# A helical minibinder against a YtkA-like domain

The target is a YtkA-like domain-containing protein from Actinomycetota, and the sequence may be just one domain of it: MRLLVGGVLVAALAGCGGHGTSSTATRAKPSIRVRLSADSHHPRVGKPWHYEVRVTDAAGKPVPAVVHLQILFGGAPVGQVGRHRVAHGVWRETIGTGANAPFPARARGVRLVFQAVVTALGQTKKANYWVTVK

The starting design is a minibinder of 73 residues: MTPEERRAYLRRILDTMMYYLENFLIASSEENRRNRRVAIARMREILREAGAEDLLAEFEEFARRLEEAEAAQ

The site is largely nonpolar. Target Phe73, Ala76, Pro77 and Val78 lie in strands, with Gly74 in a connecting loop. Nearby are a loop carrying Pro102 and Pro104, a short helical piece with Arg106 and Ala107, and a strand bearing Val110 and Leu112. The binder covers this surface with helix 1 and reaches the stretch from Gly74 to Val78 with helix 2.

Every structure here is computed, and every change in binding is a prediction rather than a measurement. Each step makes a mutation in the reference, the best design up to that point, and is judged against it.

## The strands around target Phe73 and Val78

Step 1 is A39D. Binder Ala39, in helix 2, only grazes target Ala76 and Val78. Predicted affinity decreases sharply, and the reference stays. The variant cannot be placed on the target with confidence, so there are no new contacts to read. A carboxylate facing these nonpolar residues would probably lose water without gaining a partner.

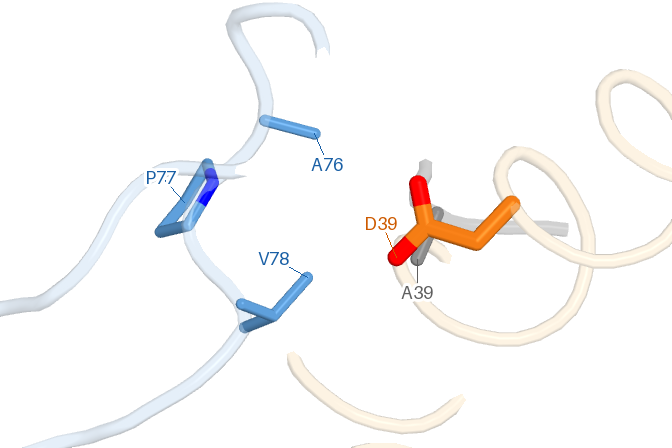
A39D beside target Ala76, Pro77 and Val78, with the old side chain gray, the new one orange and the target's residues blue. In every panel, a dashed line is a polar contact in that particular model; the text follows the consensus of the predictions, so the two can differ.

Step 2, M17W, changes a helix 1 methionine that rests against target Phe73. The mutation is disfavored by the calculation and dropped. Trp17 touches both Phe73 and Val78, and binder Phe24 meets target Gly79, but the binder moves on the surface. The rigid indole may fit only by displacing its helix.

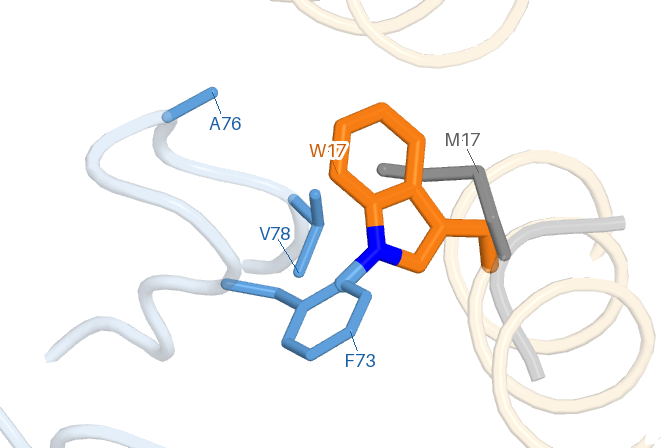
M17W with target Phe73, Ala76 and Val78.

Step 3 makes I13K, one turn earlier in the helix, where binder Ile13 also contacts target Phe73. Predicted affinity increases, and this variant becomes the reference. Lys13 keeps the contact and finds no new partner, so the contacts do not explain the gain. Perhaps the position is partly exposed, suiting a chain that lays its methylenes on the ring and its polar tip in water.

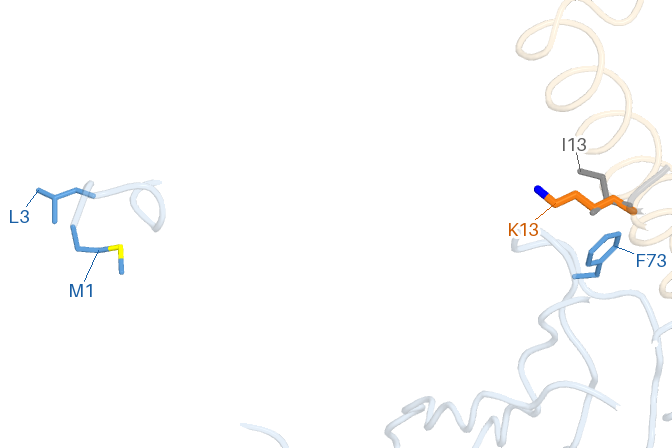
I13K with target Met1, Leu3 and Phe73.

In step 4, K13Q replaces that lysine, which lies against target Phe73. The variant comes out ahead in the prediction and is carried forward. Gln13 touches the same ring, so again the contacts give no reason. Glutamine remains polar while shedding a positive charge, which may help near a site with several arginines.

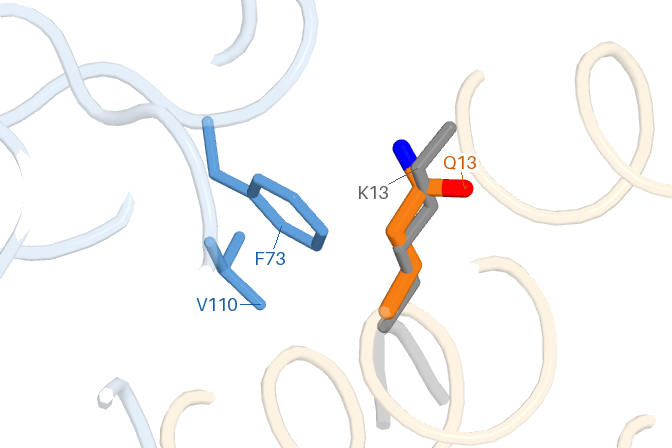
K13Q with target Phe73 and Val110.

Step 5 tries M17W with Gln13 in place, where binder Met17 now touches target Phe73 and Val78. Predicted affinity is much lower, and the methionine stays. Trp17 adds a contact with Ala76, while binder Tyr9 loses its contact with target Val110. As in step 2, extra bulk here seems to disturb how helix 1 sits.

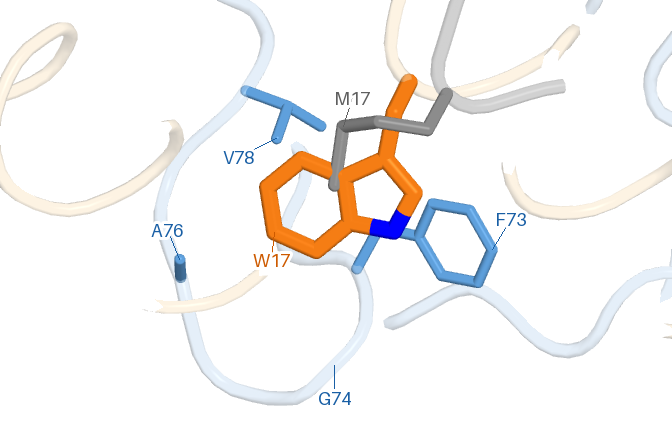
M17W in the Gln13 design, with target Phe73, Gly74, Ala76 and Val78.

Step 6 is Q13L, removing the amide from the binder side chain that leans on target Phe73. The calculation strongly disfavors it, so Gln13 is kept. Leu13 reaches Val110 as well as Phe73, but binder Tyr9 parts from Val110, and binder Val38 and Arg42 both part from target Ala76. With isoleucine also behind lysine and glutamine, the position appears to prefer a flexible, polar-tipped chain to a branched hydrocarbon.

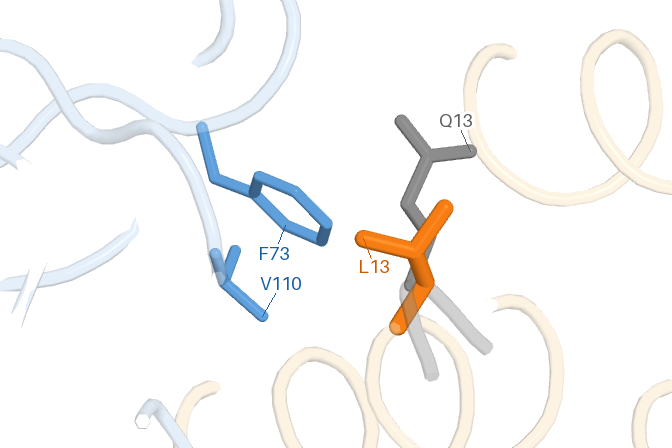
Q13L with target Phe73 and Val110.

## Helix 1 along target Pro102 to Leu112

Step 7 makes T16I. Binder Thr16 hydrogen bonds to the backbone of target Arg106 and sits against Ala107 and Val110. The mutation is predicted to impair binding severely and is not kept. Ile16 gives up the hydrogen bond and adds Phe73 to its nonpolar contacts. Binder Arg12 gains a hydrogen bond to the target Arg108 backbone, while Tyr9 loses touch with Val110. Either the missing hydroxyl or the added bulk could be responsible, and this step alone cannot separate them.

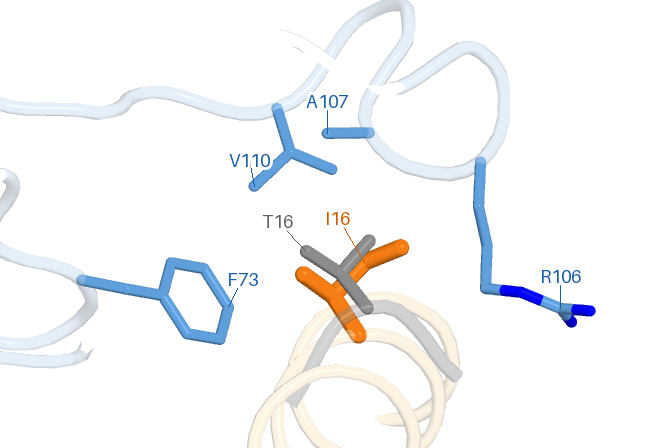
T16I with target Phe73, Arg106, Ala107 and Val110.

Step 8, R12K, concerns a binder arginine that just brushes target Arg108, Gly109 and Val110. Predicted affinity is essentially unchanged, and Arg12 stays. Lys12 lies against Arg108 and Val110 and hydrogen bonds to the Arg108 backbone. A bond at the exposed rim probably replaces one to water, for little net return.

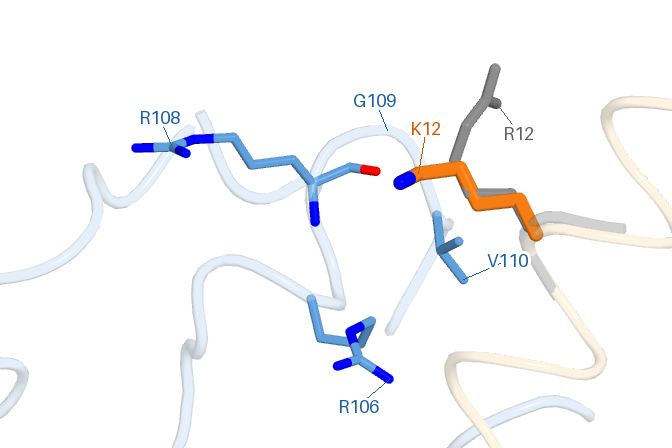
R12K with target Arg106, Arg108, Gly109 and Val110.

Step 9 is Y20I. Binder Tyr20 sits among target Val78, Pro104 and Leu112 and hydrogen bonds to the backbone of Pro102. The variant falls far behind in the prediction and is discarded. No reliable binding arrangement emerges. Isoleucine is hydrophobic, but likely too short and too different in shape to span the pocket as a flat ring does.

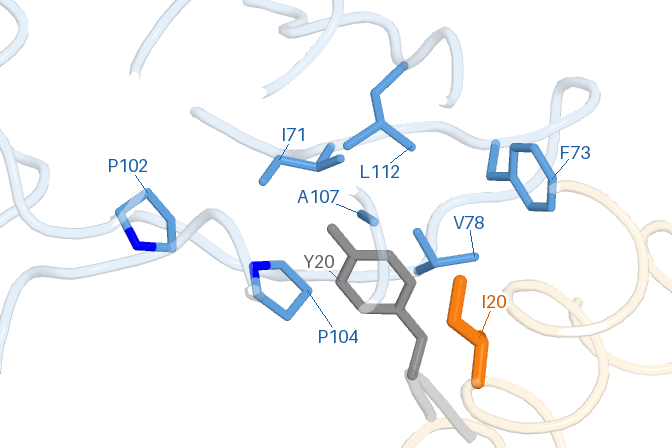
Y20I with target Ile71, Phe73, Val78, Pro102, Pro104, Ala107 and Leu112.

Step 10 returns to binder Thr16, with its hydrogen bond to the target Arg106 backbone and its contacts with Ala107 and Val110, and makes T16D. Predicted affinity decreases greatly, leaving the reference as it was. The calculation finds no trustworthy placement for the variant. Despite the nearby arginines, the short aspartate would probably bury its charge against nonpolar groups and backbone.

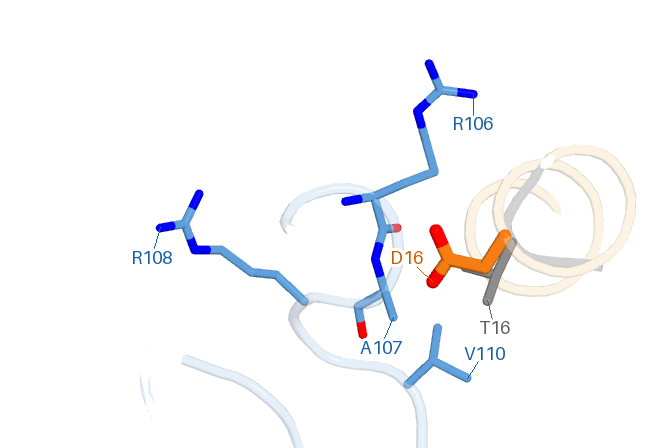
T16D, laid onto the earlier design's pose, with target Arg106, Ala107, Arg108 and Val110.

Step 11, T16A, trims the same threonine, still bonded to the target Arg106 backbone and touching Ala107 and Val110. Predicted affinity is much higher, and the variant becomes the reference. Ala16 touches only Ala107, yet binder Tyr20 now reaches Ala107 too, and binder Met43 meets target Phe73. The hydrogen bond is thus dispensable, which points to bulk as the problem in step 7. A small, helix-favoring residue probably lets the binder settle closer, improving the fit of its neighbors.

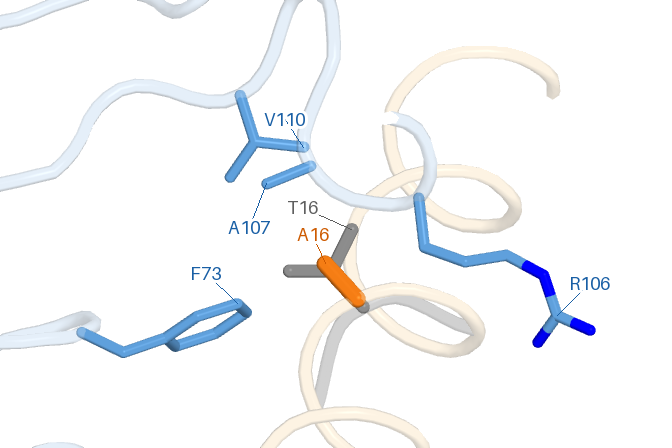
T16A with target Phe73, Arg106, Ala107 and Val110.

## Both helices around the nonpolar patch

Step 12 makes R42H in helix 2. Binder Arg42 lies along target Gly74 and Ala76 and hydrogen bonds to the Gly74 backbone. The mutation is heavily disfavored by the calculation, and arginine is retained. His42 preserves the hydrogen bond but contacts Phe73 in place of Ala76, and binder Met43 loses its contact with Phe73. The ring may intrude on space that the methionine uses better.

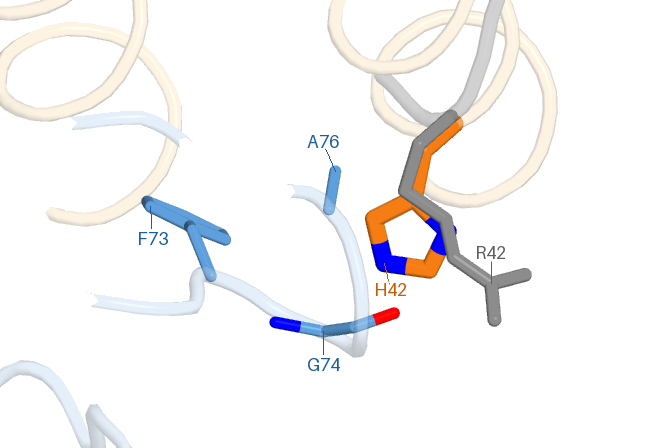
R42H with target Phe73, Gly74 and Ala76.

Step 13 is Y20E. Binder Tyr20 now touches target Val78, Pro104, Ala107 and Leu112, and still bonds to the Pro102 backbone. Predicted affinity drops steeply, so the tyrosine stays. The variant has no dependable bound position. Glutamate removes the ring and would put a charge in a nonpolar pocket, both likely to be costly.

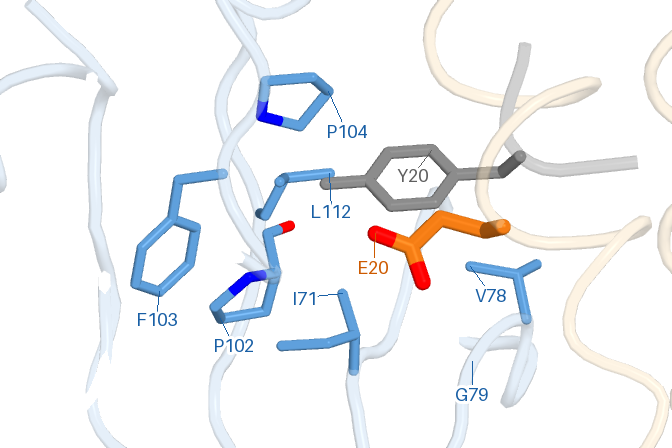
Y20E with target Ile71, Val78, Gly79, Pro102, Phe103, Pro104 and Leu112.

Step 14, M17G, removes the binder side chain that bridges target Phe73 and Val78. This design comes out well behind in the prediction and is set aside. Gly17 hardly reaches Phe73, although binder Ala16 picks up a contact with target Val110. Glycine probably leaves a cavity and also weakens the helix. Together with the tryptophan results, this suggests a space for a medium-sized nonpolar chain.

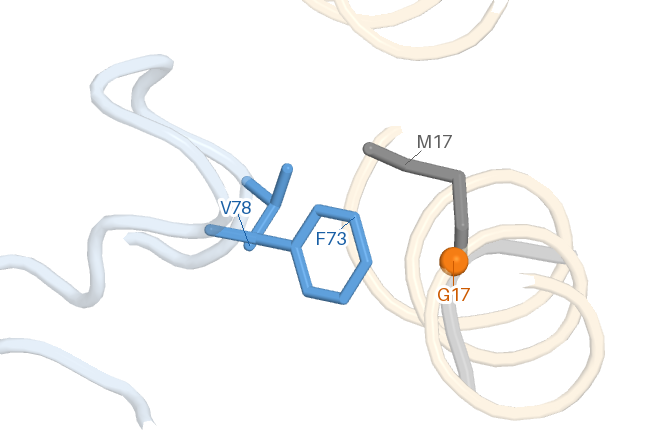
M17G with target Phe73 and Val78.

Step 15 makes N32V in helix 2, where binder Asn32 has only a glancing contact with target Gln80. The prediction hardly moves, and the reference is unchanged. Val32 makes no consistent contact with the target, while binder Asp15 comes against target Arg106. Position 32 seems too peripheral for this swap to matter.

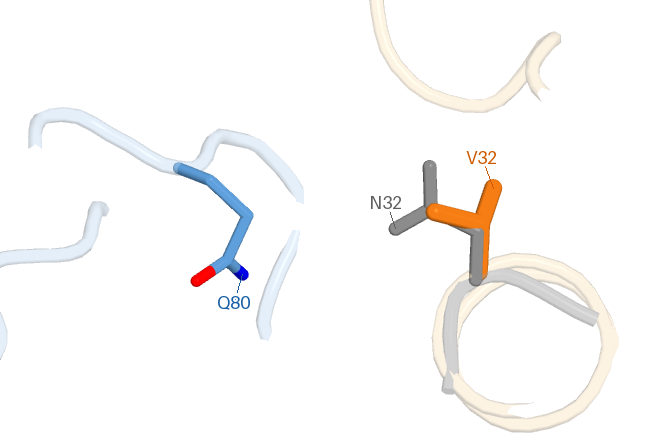
N32V with target Gln80.

Step 16, Y20F, deletes the hydroxyl through which binder Tyr20 bonds to the target Pro102 backbone, keeping the ring that sits among Val78, Pro104, Ala107 and Leu112. Predicted affinity is about the same, so Tyr20 remains. Phe20 holds those nonpolar contacts and adds Phe73. The ring therefore appears to supply most of this position's value, with the hydrogen bond optional.

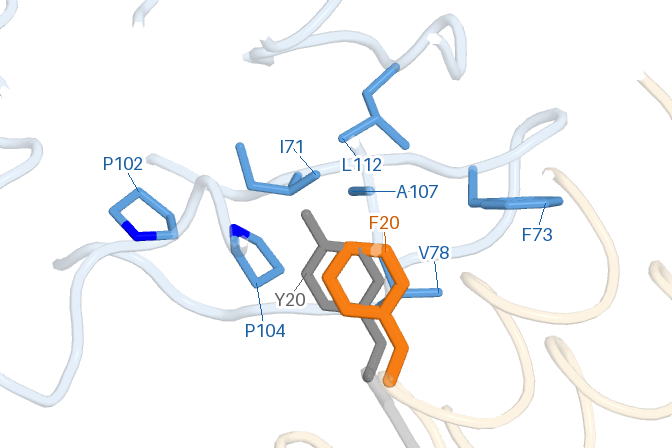
Y20F with target Ile71, Phe73, Val78, Pro102, Pro104, Ala107 and Leu112.

Step 17 is Y20K, at the same tyrosine, lodged in the target pocket between Val78 and Pro104 and bonded to Pro102. The mutation is predicted to impair binding greatly and goes no further. The bound arrangement becomes too uncertain to interpret. Neither a charge of either sign nor an aliphatic side chain has stood in for the ring, which suggests that the pocket needs aromatic shape as well as hydrophobicity.

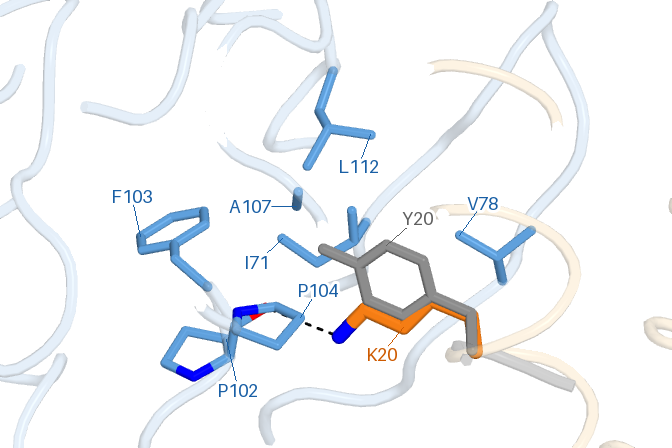
Y20K with target Ile71, Val78, Pro102, Phe103, Pro104, Ala107 and Leu112.

## Helix 2 along target Gly74 to Gln80

Step 18, N35Q, lengthens a binder side chain that rests on target Pro77. The calculation shows no clear preference, and Asn35 is kept. Gln35 maintains the Pro77 contact and adds a hydrogen bond to target Gln80. As in step 8, a new bond at the edge earns little, perhaps because a flexible, hydrated side chain must be held still to form it.

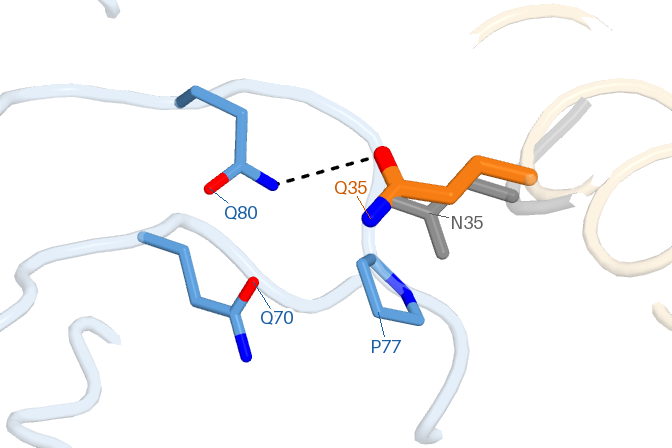
N35Q with target Gln70, Pro77 and Gln80.

Step 19 makes R42W, replacing the binder arginine that touches target Gly74 and Ala76 and bonds to the Gly74 backbone. Predicted affinity is lower, and Arg42 stays. Trp42 contacts Phe73 and Gly74 without the hydrogen bond. Binder Ala16 gains a contact with Phe73, but Met43 loses its own. Histidine kept the bond and fared worse still, so the shared loss of the Ala76 and Met43 contacts is the likelier explanation.

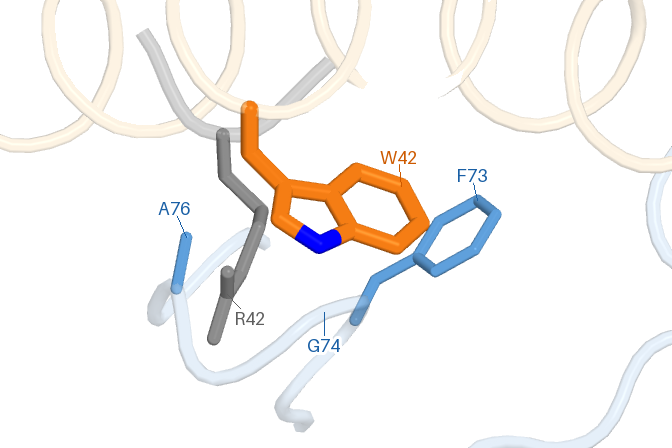
R42W with target Phe73, Gly74 and Ala76.

## What this target wants from a binder

The best design overall is the reference from step 11. It carries I13Q, reached by way of lysine, and T16A. It is strongly favored over the starting design by the calculation, and its interface is predicted with confidence.

Its sequence is: MTPEERRAYLRRQLDAMMYYLENFLIASSEENRRNRRVAIARMREILREAGAEDLLAEFEEFARRLEEAEAAQ

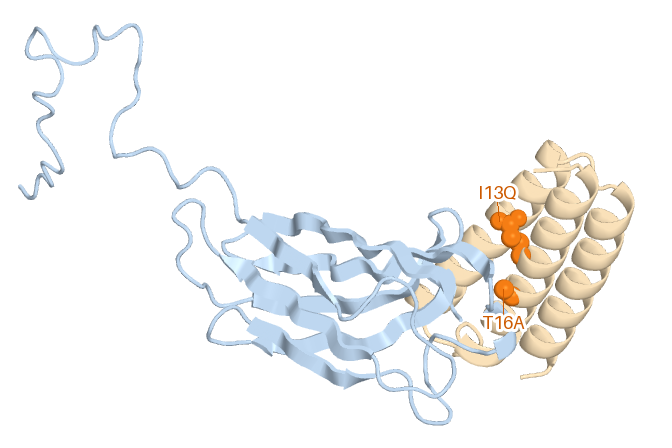
The whole final complex, with the target pale blue, the binder pale orange and the side chains that differ from the start as orange spheres.

The predictions favor an interface built on helix 1. Binder position 20 needs an aromatic ring, tyrosine or phenylalanine, in the pocket of target Val78, Pro104, Ala107 and Leu112. Position 17 does best with methionine across target Phe73 and Val78, and position 16 with a small alanine against target Ala107. At position 13, beside Phe73, polar glutamine leads the residues tried.

On helix 2, the predictions favor the long, flexible Arg42 along target Gly74 and Ala76, with Met43 free to reach Phe73. The modelled interface also includes binder Tyr9 against target Val110 and bonded to the Arg111 backbone, Tyr19 against Pro104 and Arg106, and a salt bridge from binder Glu31 to target Arg83, though no step tests these directly. The swaps at binder positions 12, 32 and 35 make little predicted difference, even when they add a hydrogen bond.

The calculation disfavors acidic residues at binder positions 16 and 39, charged or aliphatic replacements at 20, and branched hydrocarbons at 13 and 16. It also disfavors tryptophan or glycine at 17 and histidine or tryptophan at 42. Several of these mutations gain a contact while costing one elsewhere, so the side chain to prefer is the one that lets its neighbors fit.